How do you get a grip on a surface made largely of loops, where a few greasy side chains lie among lysines and scattered acids? A binder has to cover the nonpolar parts without stranding a charge, either the target's or its own. That was the problem posed by this site on a methionyl-tRNA formyltransferase from Eubacteriales, possibly a single domain of the enzyme. Nothing was measured in a laboratory: the structures and the outcomes were all computed.

The target sequence: MDFQKNEVTALRIVFMGTPEFAVPSLEMLVREGYEVVTVVTQPDKPKGRGKKTAMPPVKEFAIKNNIEVLQPSKVKTPEFVNAIRDLKPDLLVTAAYGKILPQDVLDIPPYGA

The starting binder, a nanobody of 124 residues: QVQLQESGGGLVQAGGSLKLSCTASGLVDNIEAMGWFRQIARKKREFVASIDVEDSSTNYLDSVKGRFIISRDDAKNTLYLQMNSLKPEDTAVYYCAAEVEVEDDKGIYNVIYWGQGTQVTVSS

Modelled complex:
């Protein structure tokens, strides 16, 4: 089945990733015109001794591209499951997020995770 | 760095049981969660079960609930999967996974480490 360009870009994607090497995957989705409705990434964490909290590279890319960011501290809670469900994602794309996701989250998108 | 070594796989008849083990070594104090995944030939690796180190809460794939029991021995840094009432569709390579908090020049973040897998074959 051939998707037309506008049909493929109508899919609602939630991207999950954290470190710098996950950014190319997110960048490719944005460059190809997919609708990334939210980026899920790990919380901001200290960088180096005595330094300010730094945002994950995936978050930095998302902000630069005006993509909403979600940074849950826990992913196995009803709160997180419901937050993802409310986004109504068609697809979850995971690239080096770094947390083991519960099946309740993985089952949310109809086209898979 | 964390290294994971699985064991306990093998051949079993449908309806039988197996207990998988996974021993973690290296920087094990930073493990925050562990789990089991499986890969059926030519399919994507799928989640089977997980356990959180902090509160021992568990999560299971629906098709294994009531048949599989995940547990962990904190003193031995060993993860277990008790697999009961096995079915031919449970045939897969089973992988141990550990969610580990790491720090490097890019900051502090979580990474998943994987074992090399152990084959479970359920004959009809």
């Amino acid at each position: 089945m051939d998707f037309q360009k506008n049909e493929v870009t109508a899919l609602r994607i939630v991207f999950m990733g954290t470190p710098e090497f996950a950014v190319p995957s997110l960048e490719m989705l944005v460059r190809e015109g997919y609708e990334v409705v939210t980026v899920v990434t790990q919380p901001d964490k200290p960088k180096g001794r005595g330094k300010k909290t730094a945002m994950p590279p995936v978050k930095e890319f998302a902000i630069k591209n005006n993509i909403e960011v979600l940074q849950p501290s826990k992913v196995k809670t009803p709160e997180f499951v419901n937050a993802i469900r409310d986004l109504k994602p068609d697809l979850l794309v995971t690239a080096a997020y770094g947390k083991i996701l519960p099946q309740d989250v993985l089952d949310i998108p109809p086209y898979g995770a | 760095q964390v290294q994971l070594q699985e064991s306990g796989g093998g051949l079993v008849q449908a309806g039988g049981s197996l207990k998988l083990s996974c021993t973690a070594s290296g920087l094990v104090d930073n493990i925050e969660a562990m789990g089991w995944f499986r890969q059926i030939a030519r399919k994507k690796r799928e989640f089977v079960a997980s356990i959180d180190v902090e509160d021992s809460s568990t999560n299971y794939l629906d098709s294994v609930k009531g048949r599989f029991i995940i547990s962990r021995d904190d003193a031995k840094n060993t993860l277990y999967l008790q697999m009961n009432s096995l079915k031919p569709e449970d045939t897969a390579v089973y992988y141990c996974a550990a969610e580990v908090e790491v720090e490097d020049d890019k900051g502090i973040y979580n990474v998943i480490y994987w074992g090399q897998g152990t084959q479970v074959t359920v004959s009809s």

Numbering runs sequentially along each chain, not by an antibody scheme. In the starting model, binder F37 and I112 lay against target I100, while framework residues F47 and L61 reached target Q103. From CDR3, binder E99 paired with target K99, and binder E101 with target K45. Each candidate was made by mutating the best design so far and was compared with it.

## Candidate 1: N110E and I112W

With N110E and I112W, both in CDR3, predicted affinity decreased. Binder N110 had rested on target Q42 and G98, with a backbone hydrogen bond to Q42, and I112 had covered target G98 and I100. The new charge and the large ring came together, and the candidate could not be placed confidently, so neither could be singled out.

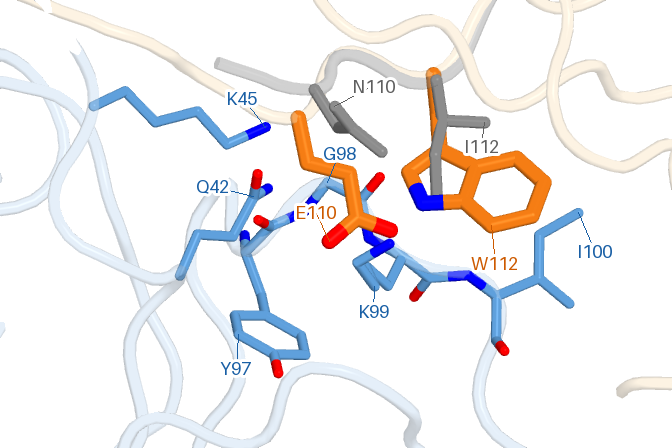
N110E and I112W laid onto the earlier pose near target Q42, G98 and I100, with old side chains gray, new ones orange and target residues blue. Each close-up shows one of several predicted models, with close polar atoms joined by dashes; only those that persist from model to model count as bonds in the text.

## Candidate 2: E99Q

E99Q, in CDR3, came out behind in the prediction. The binder's glutamate had packed against target K99 and I100, formed a salt bridge with the lysine and hydrogen-bonded to the I100 backbone. Glutamine keeps the shape but drops the charge. No reliable pose emerged, suggesting that the starting design leaned on that charge.

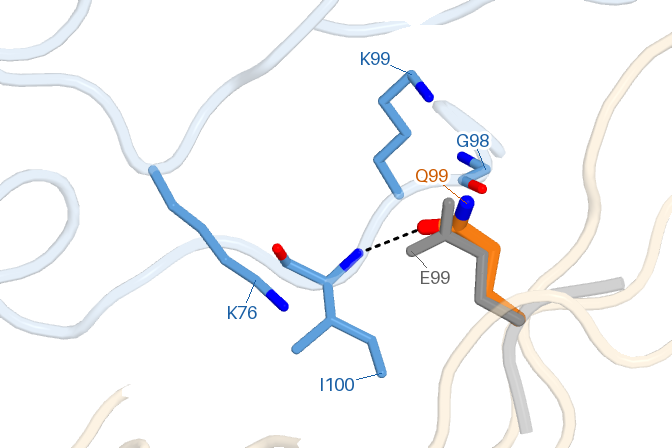
E99Q beside target K76, G98, K99 and I100.

## Candidate 3: A33D

The calculation favored A33D, in CDR1. Alanine had only grazed target K76 and I100, whereas aspartate formed a salt bridge with the first and packed against the second. Binder F47 and N59 also gained contacts, although binder E32 lost its salt bridge to target K99. A short acid apparently supplied the partner that K76 lacked, and this became the best design so far.

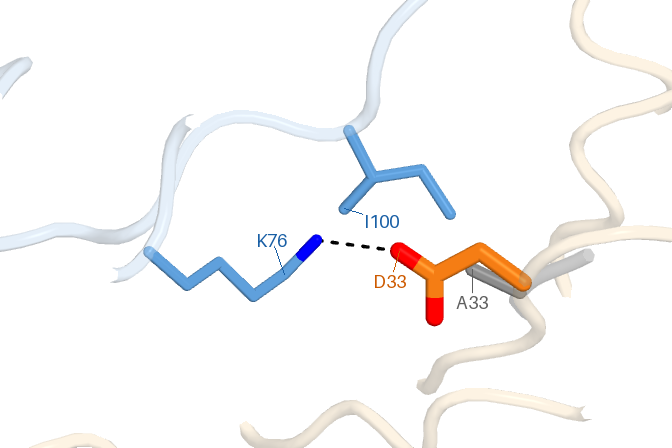
A33D with target K76 and I100.

## Candidate 4: D33Y

Predicted affinity fell sharply with D33Y. Tyrosine cannot reproduce the aspartate's salt bridge to target K76, and its ring needs much more room beside target I100. Either could have mattered, but the model settled on no convincing pose.

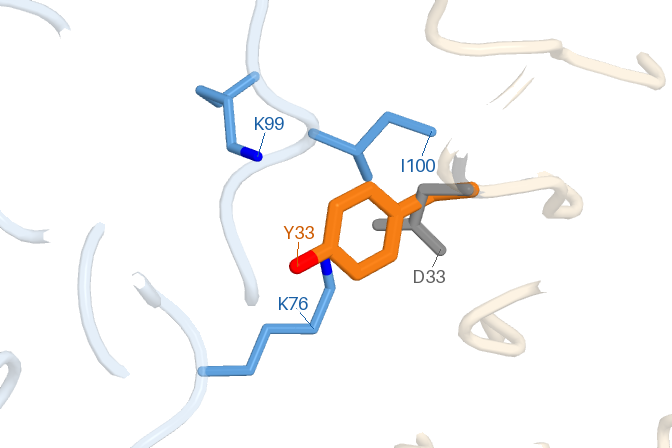
D33Y laid onto the earlier pose near target K76, K99 and I100.

## Candidate 5: N110Y

N110Y was strongly disfavored by the calculation. The binder's asparagine had fitted against target Q42 and G98, and with tyrosine the placement became uncertain. Glycine lets a partner come right up to the backbone, so there may have been little space for a ring.

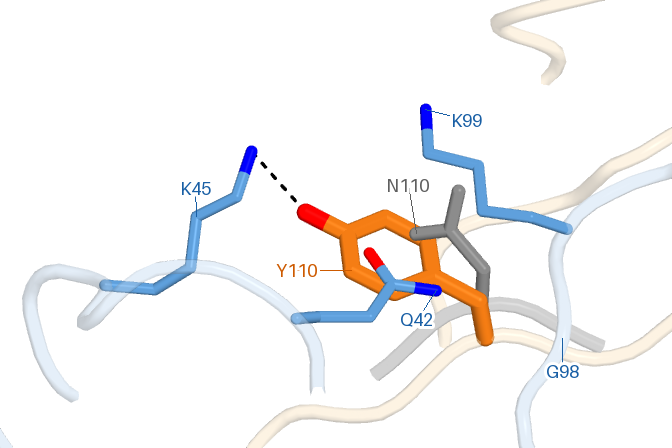
N110Y near target Q42, G98 and K99.

## Candidate 6: E99Q

E99Q, now in a binder carrying D33, came out far ahead in the prediction and was kept. Glutamine gave up the salt bridge to target K99 but still packed against K99 and I100 and hydrogen-bonded to the I100 backbone. Binder K106 reached target F21, and binder N110 shifted from target Q42 to K99, while F47 and N59 lost some contacts.

Why would the same mutation go both ways? Only A33D separated the two backgrounds. Perhaps one acid near target I100 was useful, whereas acids at both binder 33 and 99 repelled each other or cost too much to bury.

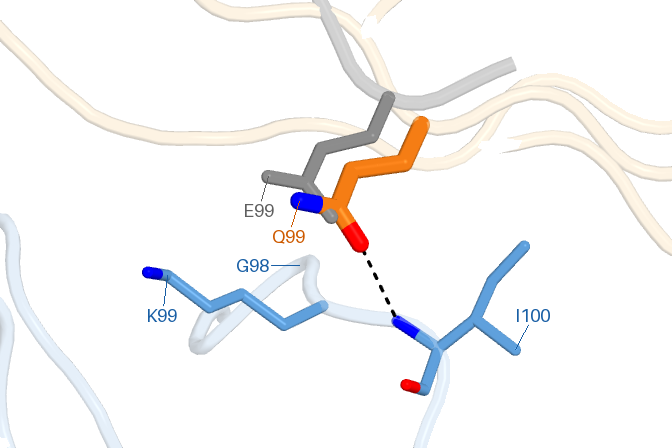
E99Q against target G98, K99 and I100.

## Candidate 7: D33E

D33E brought a large decrease in predicted affinity, and no dependable pose. Aspartate had bridged to target K76 while touching I100, and glutamate offered the same charge one carbon farther out. The position therefore seemed to depend on reach as well as charge.

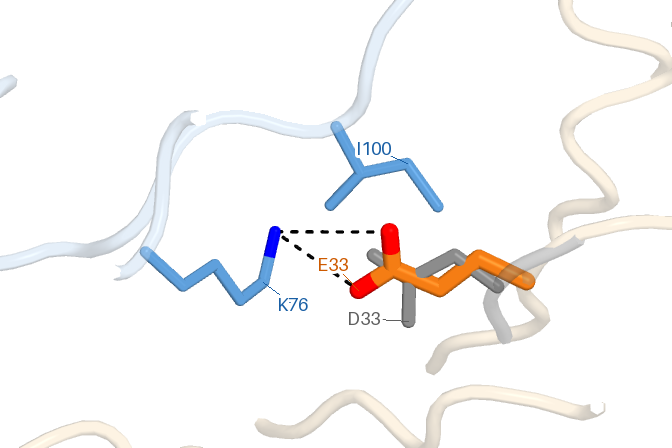
D33E near target K76 and I100.

## Candidate 8: G107Y

G107Y, in CDR3, finished far behind in the prediction. Glycine had made no lasting contact, whereas tyrosine packed against target T18, P19 and P57 and hydrogen-bonded to the T18 backbone. Other contacts appeared too, but binder K106 left target F21, Y109 left target T18, and D52 lost a salt bridge to target K74. The ring may have displaced its neighbors, or the loop may have needed glycine's flexibility.

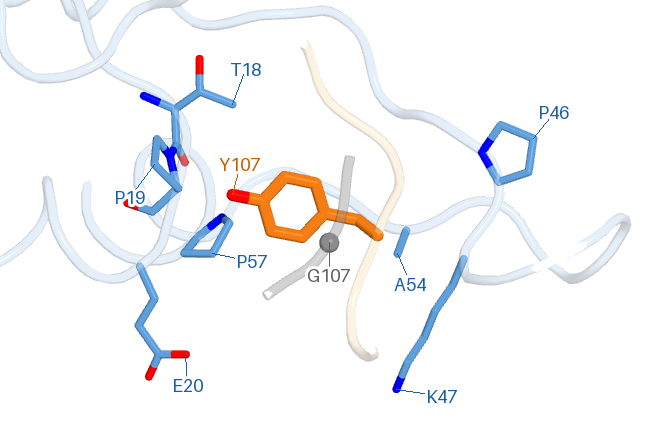
G107Y with target T18, P19, E20 and P57.

## Candidate 9: A97V and K106H

Predicted affinity increased with A97V and K106H, and both CDR3 mutations were carried forward. Valine packed against target I100, which alanine had hardly reached. Histidine kept the lysine's contact with target F21 and added packing and a hydrogen bond to target E20. Binder F47 also recovered a backbone hydrogen bond to target Q103, and N59 returned to target K76. Both mutations made chemical sense, but the credit could not be divided.

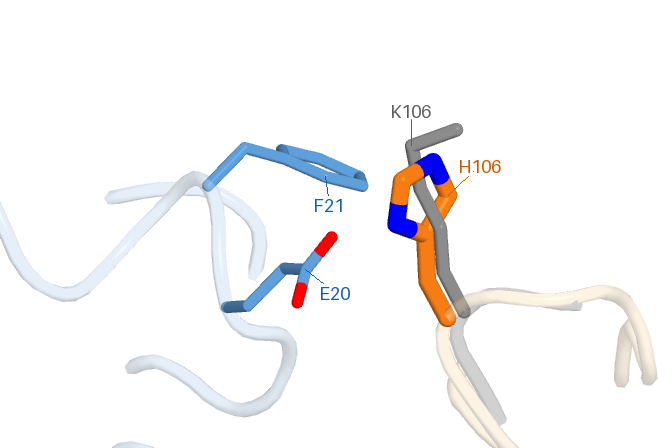
K106H beside target E20 and F21.

## Candidate 10: H106K and V111D

The calculation strongly disfavored H106K with V111D. Lysine still touched target F21 but lost the histidine's contacts with E20, and binder Y109 came off target T18. Binder position 111 only brushed target G98 with either side chain. The cost could have come from losing histidine, from putting an acid in place of a nonpolar CDR3 residue, or from both.

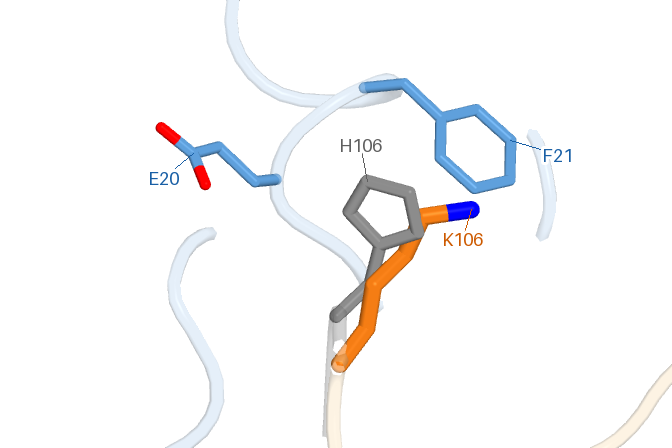
H106K beside target E20 and F21.

## Candidate 11: H106E

With H106E, predicted affinity dropped steeply. The hydrogen bond to target E20 and the packing on E20 and F21 disappeared, leaving the new carboxylate close to that of E20. Repulsion between like charges, on top of the lost contacts, was the natural reading.

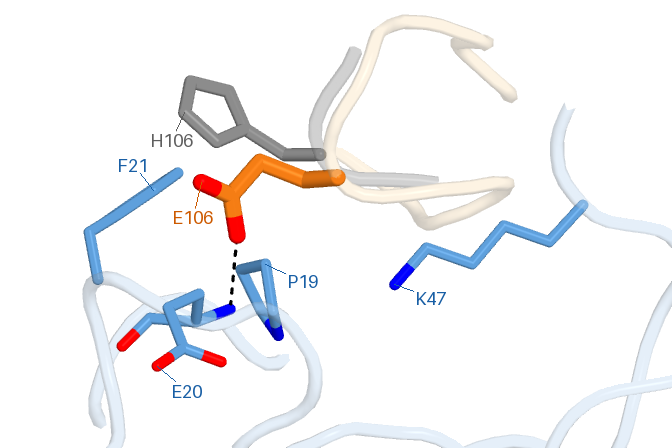
H106E near target P19, E20 and F21.

## Candidate 12: I108Q

I108Q, in CDR3, left predicted affinity essentially unchanged. Glutamine packed against target K45 as isoleucine had, and a backbone hydrogen bond to target Q42 appeared. Either side chain could evidently lie along the lysine's carbon chain. With no clear gain, the best design so far kept I108.

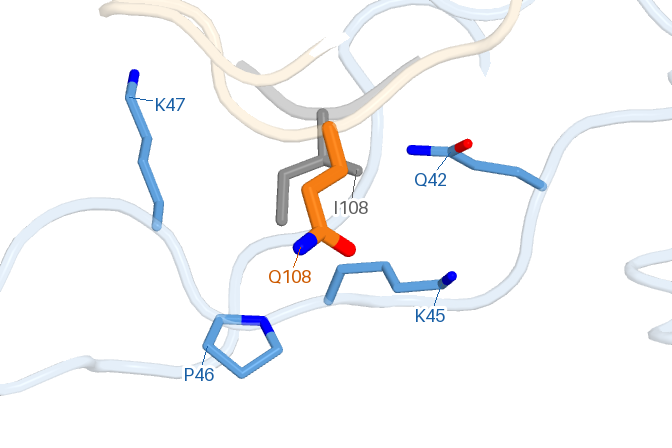
I108Q with target Q42, K45 and P46.

## Candidate 13: S50I and I108V

S50I in CDR2, combined with I108V, came out well behind in the prediction. Binder S50 had sat at the very edge of target K76, and I108 had packed against target K45. Isoleucine may have crowded the first lysine, or valine fallen short of the second. Without a trustworthy pose, the cause stayed open.

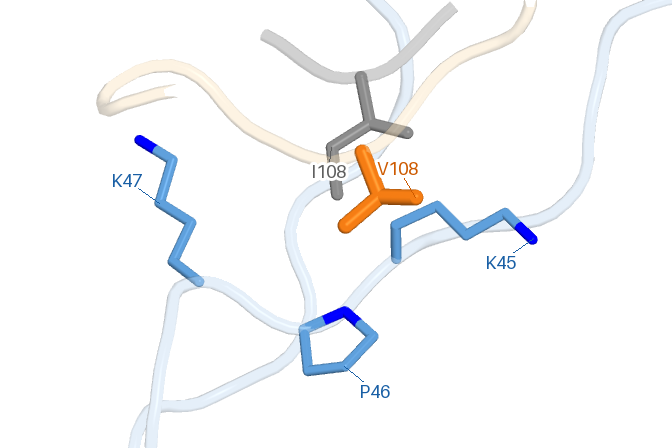
I108V near target K45, P46 and K47.

## Candidate 14: Q99E

Q99E lowered predicted affinity by a wide margin. The salt bridge to target K99 returned, and the backbone hydrogen bond to target I100 remained. However, CDR3 gained contacts with target Q42 and P46 while binder H106 and Y109 both lost target F21. This again suggested that, with D33 present, a neutral side chain at binder 99 was worth more than a salt bridge.

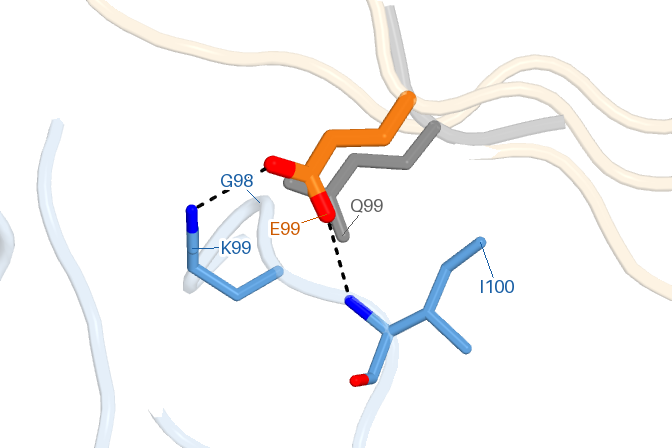
Q99E against target G98, K99 and I100.

## Candidate 15: D33W and N110S

D33W and N110S together were heavily disfavored by the calculation, which found no credible pose. Tryptophan removed the acid facing target K76, and serine shortened a side chain that had packed against target G98 and K99. The result resembled that of D33Y, though it could not separate the two mutations.

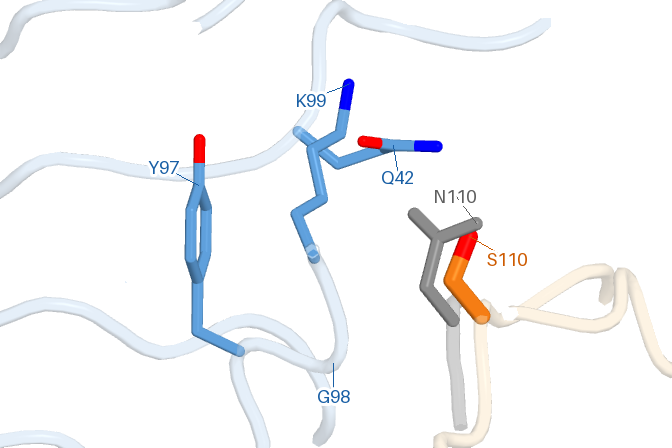
N110S laid onto the earlier pose near target Q42, G98 and K99.

## Candidate 16: H106F and Y109L

Predicted affinity decreased greatly with H106F and Y109L. Phenylalanine packed against target E20 and P57, but could not make histidine's hydrogen bond and no longer touched F21. Leucine only skimmed target P19 and Q42, where tyrosine had covered T18, P19 and F21. Binder E101 also lost its salt bridge to target K45. Hydrophobicity alone did not seem enough for this patch, though each mutation's share was unknown.

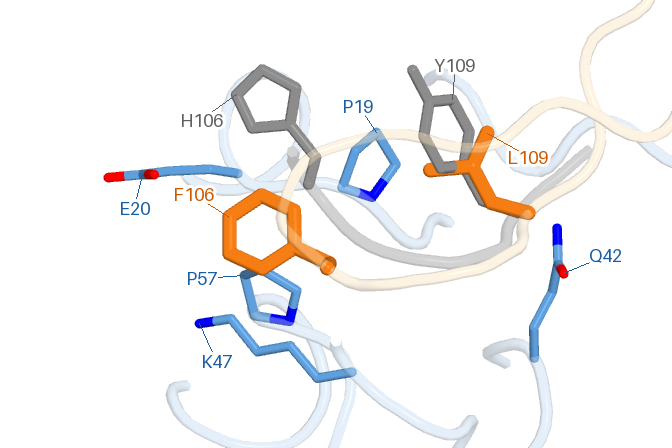
H106F and Y109L near target P19, E20, Q42 and P57, with the old binder laid onto the new pose.

## Candidate 17: Q99E and H106R

The pair Q99E and H106R trailed far behind in the prediction. Both formed salt bridges, glutamate with target K99 and arginine with target E20. Yet arginine did not reach target F21, and binder Y109 lost both T18 and F21. Since Q99E alone had already been costly, little could be concluded about arginine, except that it did not rescue the design.

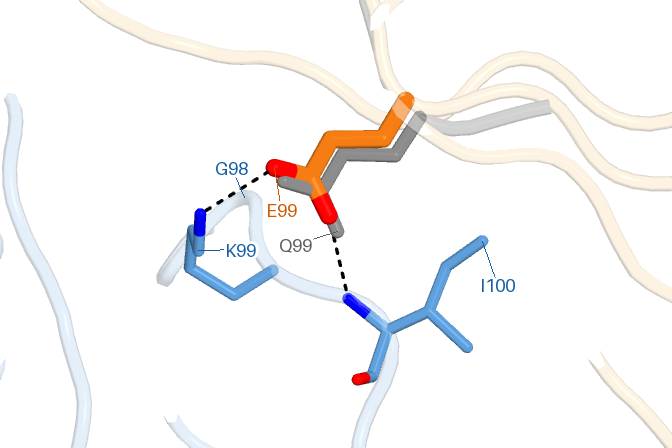
Q99E with target G98, K99 and I100.

## Candidate 18: S50T

S50T caused a large fall in predicted affinity. Threonine packed against target K76 and I100, where serine had scarcely touched the lysine. Meanwhile binder D33 lost its packing on target I100, N59 left target K76, and H106 lost its packing on target E20. The added methyl group probably competed for space that its neighbors had used better.

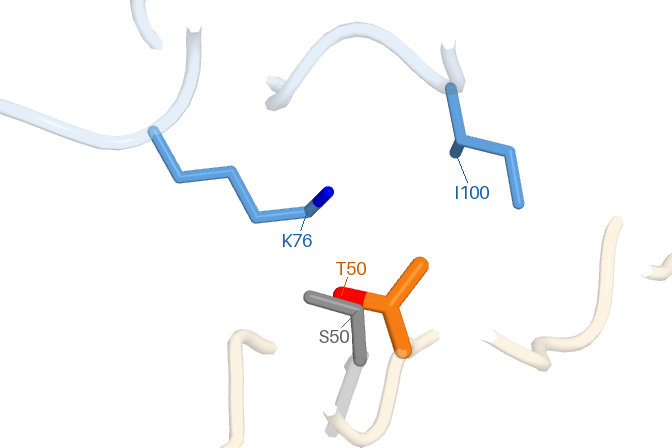
S50T beside target K76 and I100.

## Candidate 19: D104T

D104T, in the binder's CDR3, was strongly disfavored by the calculation. Neither side chain held any steady contact with the target, so direct contacts did not explain the result. Binder H106 lost its packing on target E20 and F21, and I108 left target K45, while N110 gained contact with target Q42. The aspartate may have helped to hold the loop in shape.

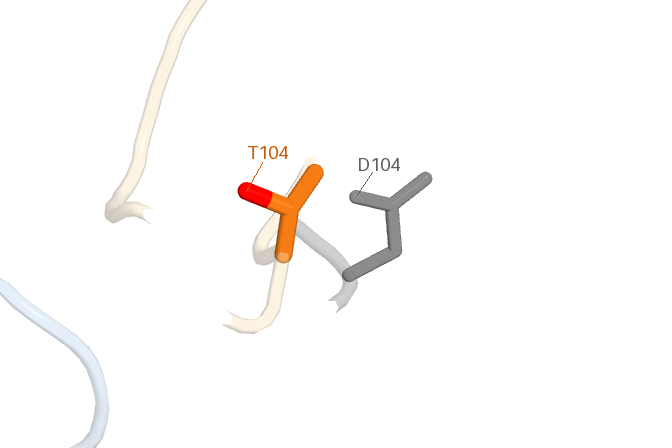
D104T, with no target residue close enough to be drawn.

## The design and the site

The best design overall was candidate 9, carrying A33D, A97V, E99Q and K106H. It came out far ahead of the start in the prediction, although its modelled interface was only moderately confident.

Its sequence: QVQLQESGGGLVQAGGSLKLSCTASGLVDNIEDMGWFRQIARKKREFVASIDVEDSSTNYLDSVKGRFIISRDDAKNTLYLQMNSLKPEDTAVYYCVAQVEVEDDHGIYNVIYWGQGTQVTVSS

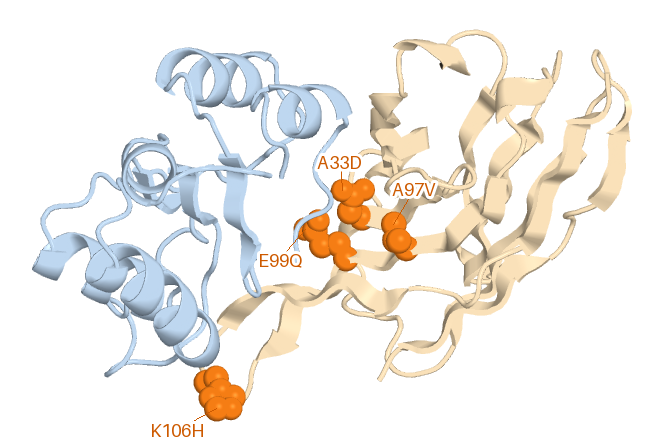
The final complex, with the target pale blue, the binder pale orange and the side chains that differ from the start as orange spheres.

So what did this target want? The predictions favored surrounding target I100 with nonpolar side chains, here binder F37, F47, V97 and I112, and offering its backbone a hydrogen bond from binder 99. They favored a short acid at binder 33 facing target K76 and, once that was present, a neutral glutamine at 99. Farther out, binder E101 and D55 paired with target K45 and K74. At the patch running from target T18 to F21, the preferred combination was Y109 with a histidine at 106, which could both pack and hydrogen-bond. Binder 108 accepted isoleucine or glutamine.

The predictions disfavored longer or aromatic side chains at binder 33, extra bulk at 50, tyrosine at 107 or 110, and an acid facing target E20. They also argued for leaving binder G107 and D104 alone, although neither held steadily to the target. Above all, a new contact or salt bridge was no guarantee of higher predicted affinity, especially when it came at the expense of its neighbors.